Designing a minibinder against a Flavobacteriaceae single-stranded DNA-binding protein

The site on this Flavobacteriaceae single-stranded DNA-binding protein poses a mixed chemical problem. Its strands present aromatic and aliphatic side chains among lysines, arginines and glutamates, so a binder has to cover nonpolar surface without leaving buried charges unpaired. The starting design is a 70-residue minibinder that meets the site with strands of its own.

Target sequence: MKTLRNTVQLIGHVGEDPKSHRFENGMLVTRFSLATNEQFFKDGEKVQETQWHQLVAWAKQAELANKYISKGKEIAIKGKLTYRSYENEAGEKQYITEILVHEILLLGTSVVKQETI

Starting binder sequence: GLTVTPGFYEDDGKDYAAIYVIDEDGEQASAHEEADKSKPVKFTVKFDDGKEYTFEVSFKDGTYSARQLN

Predicted structure:
């Protein structure tokens, strides 16, 4: 895979619980949103900016998201940008950027306690 | 060859047609679009090697199918 052609890496928090749909052949698609937050200083004050990203996962990643991800869960993802358009009820063409998820890492998982010898 | 899964799902009160494609190297691509079951939907998916595949997804006899156009 040529990672520089179309690769996105994001860390953030899931918006609402993922929505999944299972096809006749058992294939699963799962859709959810991800909020990314950036903190920076402006004139000595903390400023936080939030951006929203639309994610689509299939197969194994869809199963993982459906089973383990809920509203507010912190995750890291790798995927690629995709673009589509649609017409709204007024007949106006709208454009959407979505991320086809390739990898998901669940964050905020409990740290495994190490036993002292 | 390509492994192709067409489908249809409802999300937030809207109906979507979708396609999920895996190539021989295991690379995935997908597309989806708000769609009416009564009409075929064309999808073009693009892989990292620059290859593009176009499919027509249709609903017939209670099932979804995909036909490769190129």
């Amino acid at each position: 895979m040529k990672t520089l052609r179309n690769t996105v890496q994001l860390i953030g928090h899931v918006g609402e619980d993922p929505k999944s749909h299972r096809f006749e052949n058992g294939m699963l698609v799962t859709r959810f949103s991800l909020a990314t937050n950036e903190q920076f200083f402006k004139d000595g004050e903390k400023v936080q900016e939030t951006q929203w990203h639309q994610l689509v996962a299939w197969a194994k990643q869809a199963e993982l998201a459906n089973k383990y991800i809920s509203k507010g869960k912190e995750i890291a993802i790798k995927g690629k940008l995709t673009y589509r358009s649609y017409e709204n009820e007024a007949g106006e063409k709208q454009y959407i950027t979505e991320i086809l998820v390739h990898e998901i890492l669940l964050l905020g998982t409990s740290v495994v306690k190490q036993e002292t010898i | 060859g390509l492994t192709v899964t067409p489908g249809f799902y409802e999300d937030d009160g809207k109906d979507y047609a979708a396609i999920y494609v895996i190539d021989e190297d295991g690379e995935q691509a997908s597309a989806h679009e708000e769609a009416d079951k009564s009409k075929p939907v064309k999808f073009t998916v693009k892989f990292d090697d620059g290859k593009e595949y176009t499919f027509e997804v249709s609903f017939k006899d209670g099932t979804y199918s995909a036909r490769q156009l190129n």

All structures and outcomes here are computed, and none has been tested in the laboratory. Each trial applies script-chosen changes to the current lead, meaning the best binder so far, and is compared with it.

Trial 1 combines Q28P, S30N and H32Y, and the variant ranks about level with the starting design. Binder P28 keeps the glutamine's contact with target H102, adding L100 and a backbone hydrogen bond to K80. Binder N30 lies against target W58 and L100 but loses the serine's hydrogen bond to W58. Binder Y32 keeps the histidine's hydrogen bonds to target R84 and E98 and also reaches R31. Gains and losses may cancel, and none of the changes is kept.

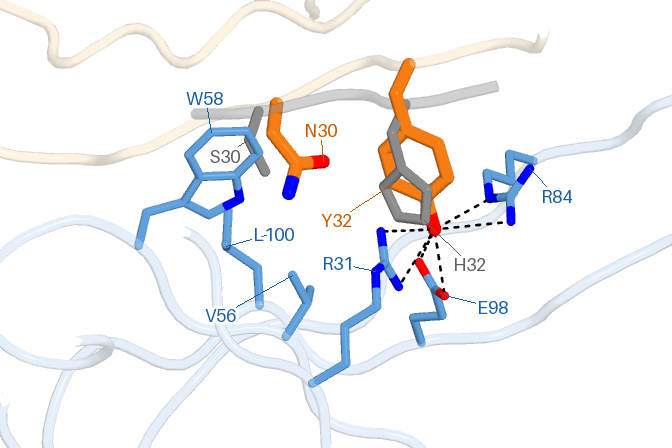
Binder changes H32Y and S30N, with old side chains in gray, new ones in orange and target residues, including R31, W58, R84 and E98, in blue. Here and below, any dashes link polar atoms that lie close in one sampled model; the description keeps to bonds found in a majority of the models.

Trial 2, Y16H, leaves predicted affinity about the same. The tyrosine only grazes target R84 and the smaller histidine has no lasting contact, so there seems little to lose.

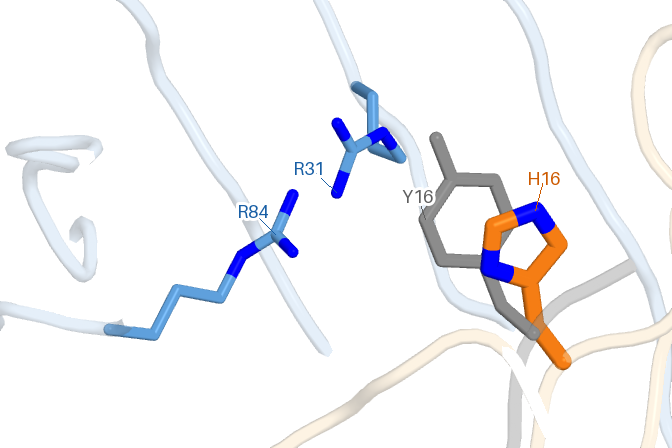
Binder change Y16H with target R31 and R84.

In trial 3, D48S makes no real difference to computed binding. This binder loop residue goes from brushing target M1, K2, R5 and K80 to brushing T3 and R5, while binder Q28 loses its contact with target H102. The acidic charge appears dispensable in this design.

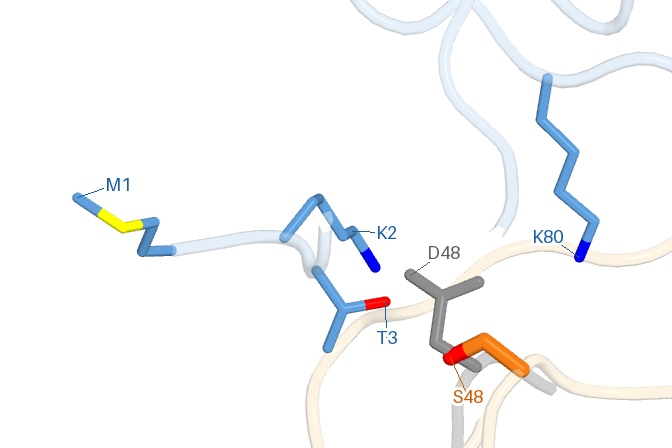
Binder change D48S with target M1, K2, T3 and K80.

Trial 4, P6L, is predicted to bind more weakly. The proline makes only glancing contact with target F23, and the variant cannot be placed reliably on the target. So faint a contact does not explain the loss, though proline's restricted backbone may help shape the binder's first strand.

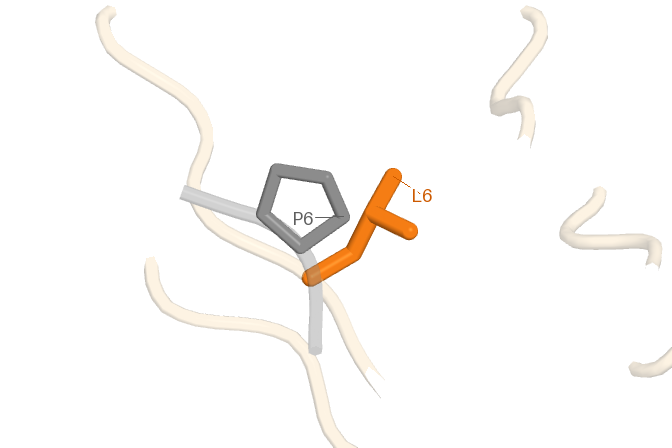
Binder change P6L, with no target residue near enough to draw.

With E10Q in trial 5, the ranking is essentially unchanged. A backbone hydrogen bond to target H21 gives way to a light touch, which suggests that neither this bond nor the glutamate's charge is decisive.

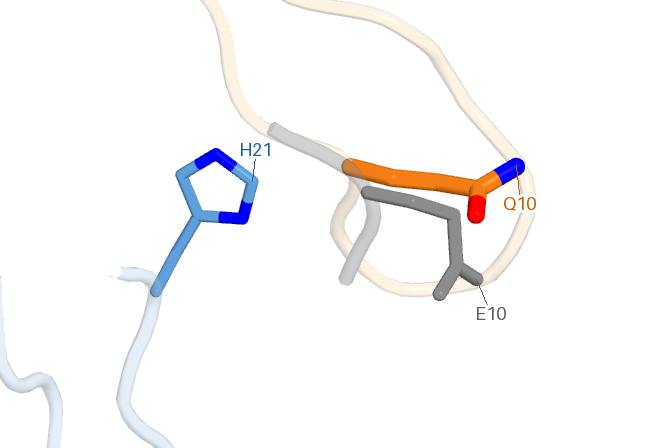
Binder change E10Q with target H21.

Trial 6 makes F47Y, and predicted affinity holds steady. The phenylalanine skims target K80, while the tyrosine finds no consistent target partner for its added hydroxyl.

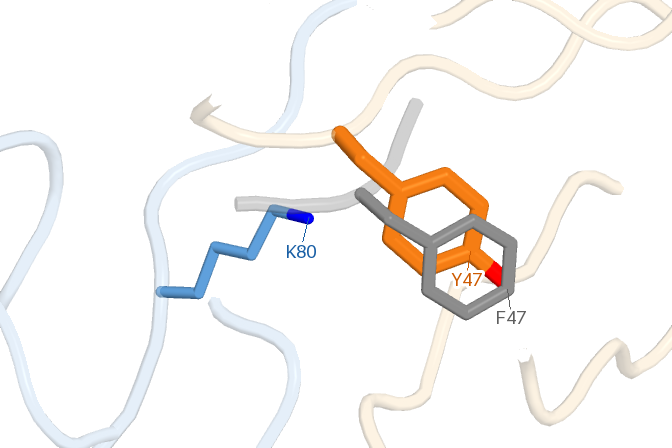
Binder change F47Y with target K80.

Trial 7, A29M, ranks about the same as the current lead. The alanine sits just within reach of target K80 and L100. With methionine the binder adopts a different pose, in which the longer side chain makes no stable contact with the target.

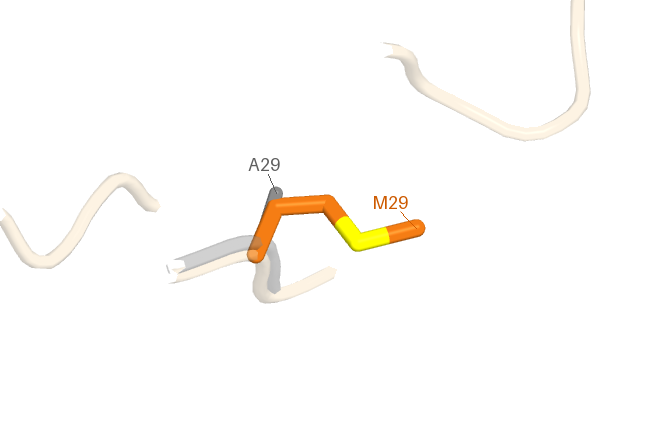
Binder change A29M, with the old binder laid onto the new pose and no target residue near enough to draw.

Trial 8 makes Y9N, and computed binding goes down. The tyrosine rests against target H21 and F23, whereas the variant has no dependable placement. A small polar amide probably cannot replace the broad face that tyrosine offers these rings.

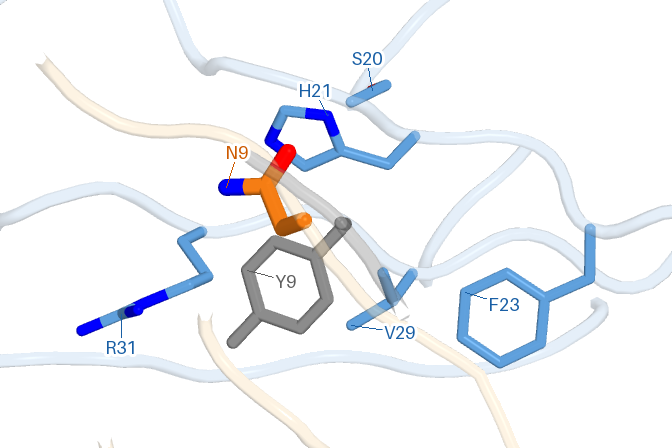
Binder change Y9N laid onto the earlier pose, with target residues including H21, F23 and V29.

Trial 9 combines T5A, Y20A and H32F, and predicted affinity decreases sharply. In the current lead, binder T5 and Y20 both meet target M27, Y20 also covers target W58, and binder H32 hydrogen bonds to target R84 and E98. The variant's pose is uncertain. The alanines remove packing surface and phenylalanine cannot form those hydrogen bonds, but the loss cannot be assigned to any one change.

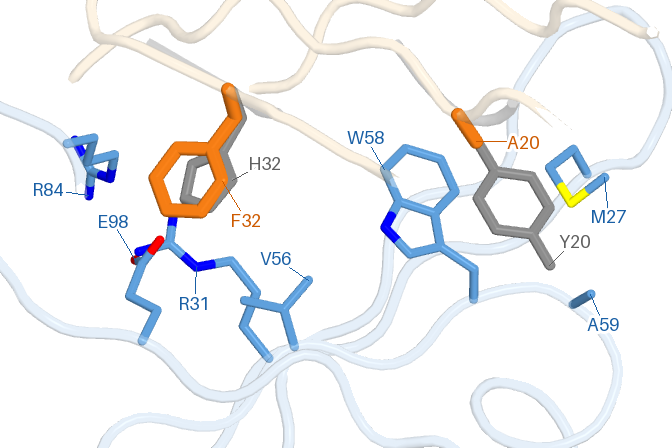
Binder changes H32F and Y20A laid onto the earlier pose, with target residues including M27, W58, R84 and E98.

Trial 10 makes H32Y alone, still on the starting design, and the variant is predicted to bind far more tightly. Like the histidine, the tyrosine hydrogen bonds to target R84 and E98, but its packing extends beyond R84 to R31 and E98. The larger ring probably covers these long side chains better, while its hydroxyl can both donate and accept hydrogen bonds at their charged ends. The accompanying changes in trial 1 apparently masked this benefit. The variant becomes the current lead.

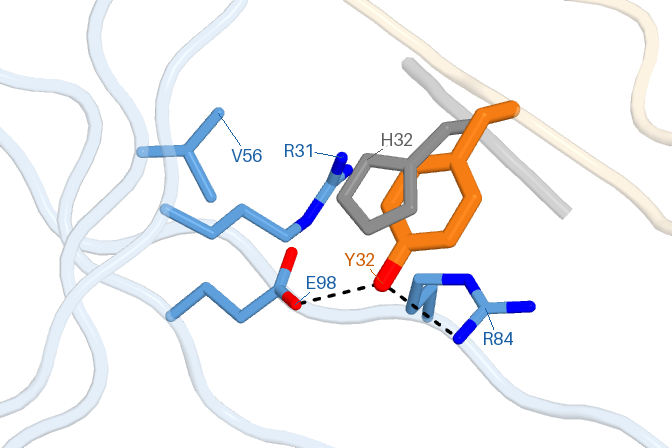
Binder change H32Y with target R31, V56, R84 and E98.

Trial 11 combines Q28P, S30Y and F47M, and predicted affinity increases. Binder Y30 gives up the serine's hydrogen bond to target W58, but lies across V56, W58, T82 and L100 and hydrogen bonds to T82 and E98. A ring tipped with a hydroxyl plausibly suits this nonpolar patch with polar neighbours. Binder P28 keeps the backbone hydrogen bond to target K80 and the contact with L100 that glutamine makes in the current lead, losing a hydrogen bond to the target V101 backbone and gaining contact with H102.

Neither residue at binder position 47 has a lasting target contact, while elsewhere binder D48 gains a salt bridge to target K80. Binder Y30 shows the broadest new contacts, but no variant isolates its contribution. All three changes are carried forward.

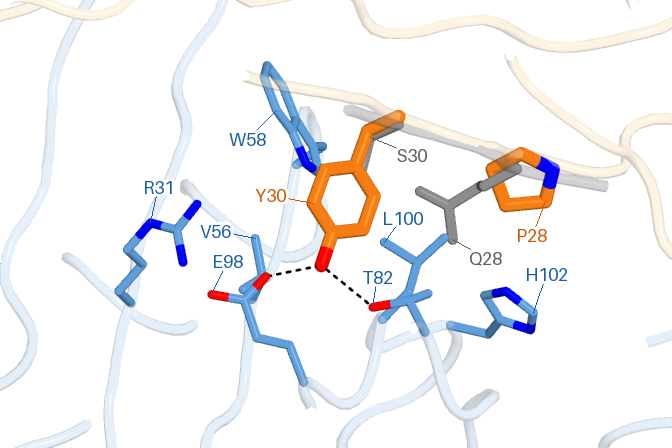
Binder changes S30Y and Q28P with target residues including V56, W58, T82, E98, L100 and H102.

Trial 12, with D25W, Y30H and Y32L, ranks far lower. It removes the aspartate that pairs with target K2 and both tyrosines that hydrogen bond to target E98, and no trustworthy pose emerges. Histidine is shorter than tyrosine, leucine has no polar tip and tryptophan puts bulk in place of charge, so any of them could contribute.

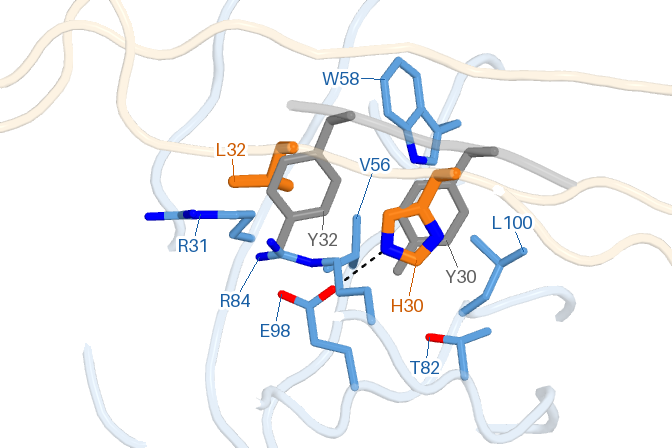
Binder changes Y30H and Y32L with target residues including R31, W58, T82, R84 and E98.

In trial 13, D25N, E27L and A29G together send computed binding down steeply. Beforehand, binder D25 and E27 form salt bridges to target K2 and K80 respectively, and binder A29 grazes target L100. The variant cannot be positioned with confidence. Losing charge pairing with the lysines is a plausible cause, but glycine may also loosen the binder strand that carries Y30 and Y32.

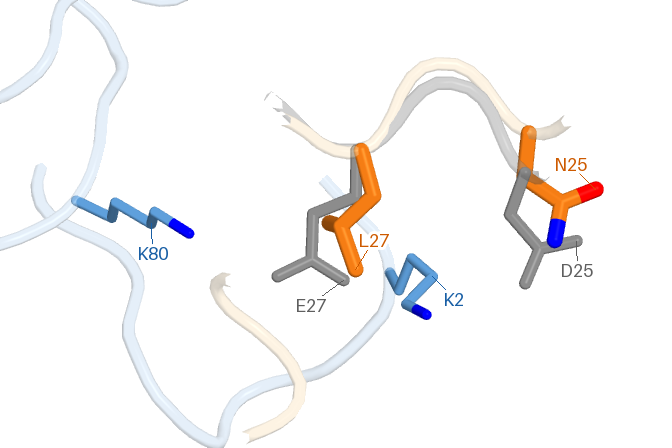
Binder changes E27L and D25N laid onto the earlier pose, with target K2 and K80.

Trial 14, F59Y, is predicted to bind about as tightly as the current lead and is not kept. The phenylalanine has no persistent target contact, and the tyrosine merely brushes target E24.

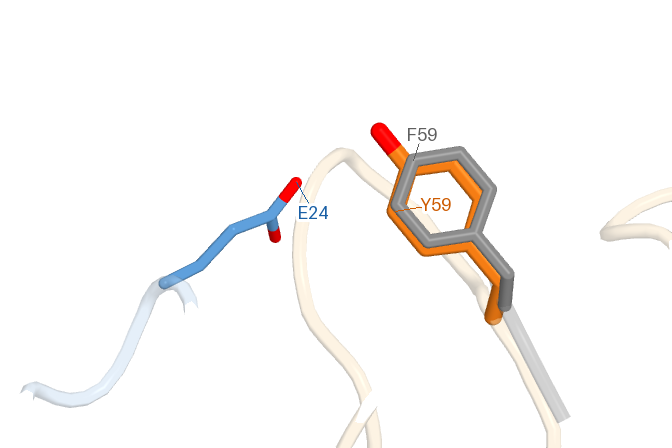
Binder change F59Y with target E24.

Trial 15 makes Y64A, and computed binding goes up. The tyrosine has only marginal contact with target E24, and the alanine has none that lasts. The contacts do not explain the gain, although removing a bulky ring at the edge might let the binder settle more easily. Y64A joins the current lead.

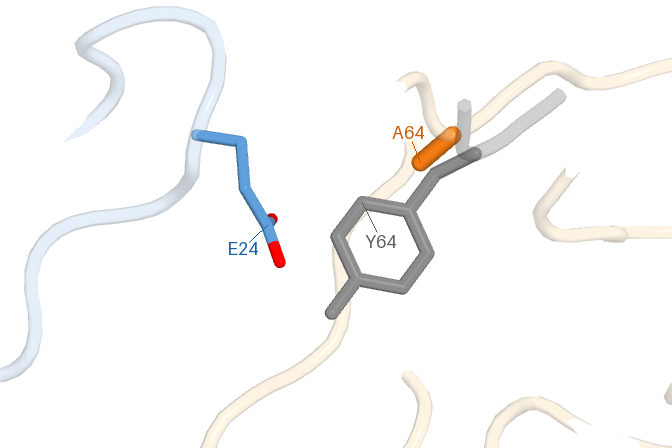
Binder change Y64A with target E24.

Trial 16 combines Y30S, Y32R and M47F, and the variant is predicted to bind much more weakly. Its placement is unreliable. Serine is too small to span target V56, W58, T82 and L100 as the tyrosine does, and arginine would bring positive charge beside target R31 and R84, even with E98 nearby. Binder M47 has no regular target contact to lose. The missing tyrosines are the likelier causes, but the effects are not separated.

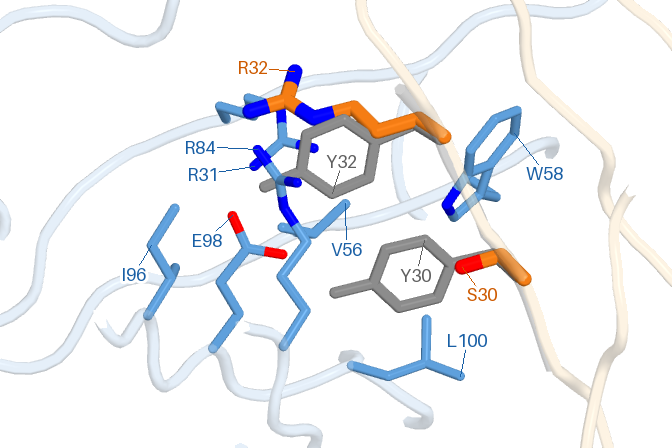
Binder changes Y30S and Y32R laid onto the earlier pose, with target residues including R31, W58, R84, E98 and L100.

Trial 17 repeats F59Y, now alongside binder A64, and predicted affinity stays about the same. Neither ring engages the target consistently, and the phenylalanine remains.

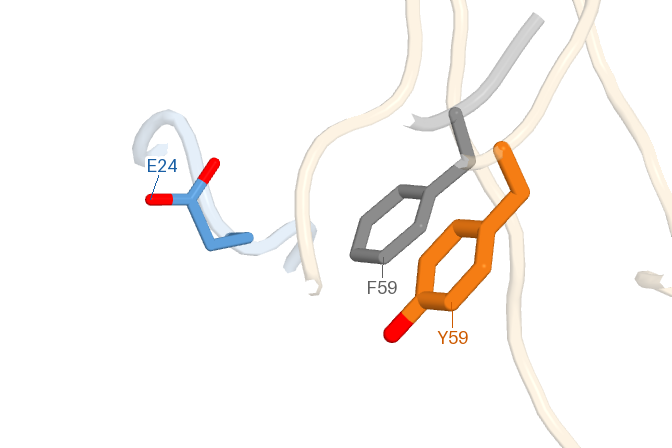
Binder change F59Y with target E24.

Trial 18, D15T, ranks about level with the current lead and is not kept. Neither aspartate nor threonine holds a contact with the target, which fits a position outside the interface.

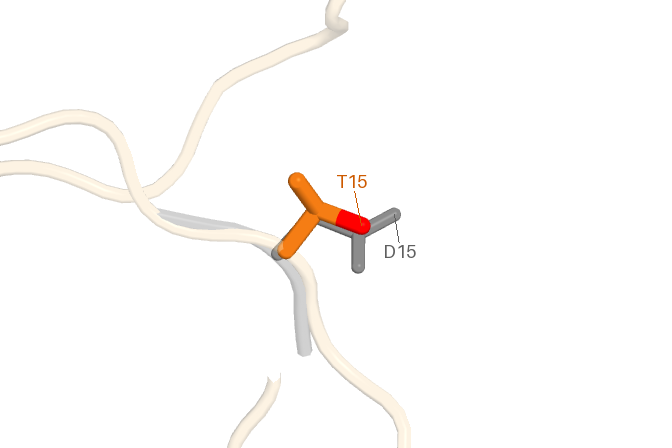
Binder change D15T, with no target residue near enough to draw.

The best design overall carries Q28P, S30Y, H32Y, F47M and Y64A. It ranks far higher than the starting design, and its interface is predicted with confidence.

Final binder sequence: GLTVTPGFYEDDGKDYAAIYVIDEDGEPAYAYEEADKSKPVKFTVKMDDGKEYTFEVSFKDGTASARQLN

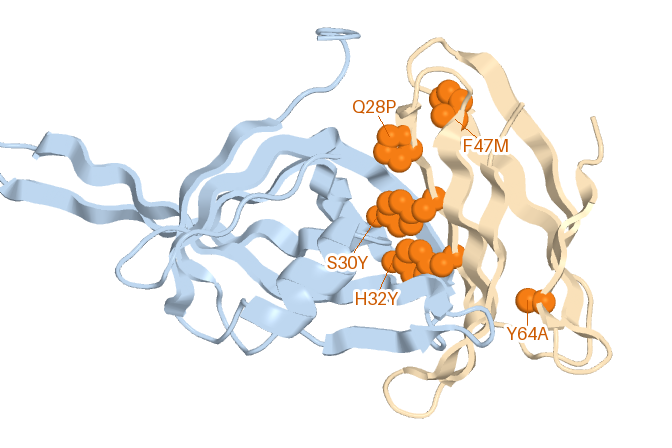
The whole final complex, with the target in pale blue, the binder in pale orange and side chains that differ from the start as orange spheres.

The predictions favor a binder that presents aromatic rings with polar tips from its third strand. The clearest case is tyrosine at binder position 32, against target R31, R84 and E98. Tyrosine at position 30 covers target V56, W58, T82 and L100, and proline at 28 fits by target K80 and L100, though these two are supported only as part of a combined change. Binder Y9 supplies a ring for target H21 and F23, while binder Y20 covers target W58 and, with binder T5, target M27. Around this core, acidic side chains meet the lysines: binder D11 pairs with target K19, and binder E27 and D48 with target K80.

The predictions disfavor asparagine at binder position 9 and leucine in place of P6, as well as combinations that strip the rings from positions 20, 30 or 32 or that neutralize D25 and E27 while putting glycine at 29. At position 64 they prefer alanine to tyrosine, and the single changes tried at 10, 15, 16, 29, 47, 48 and 59 make little difference.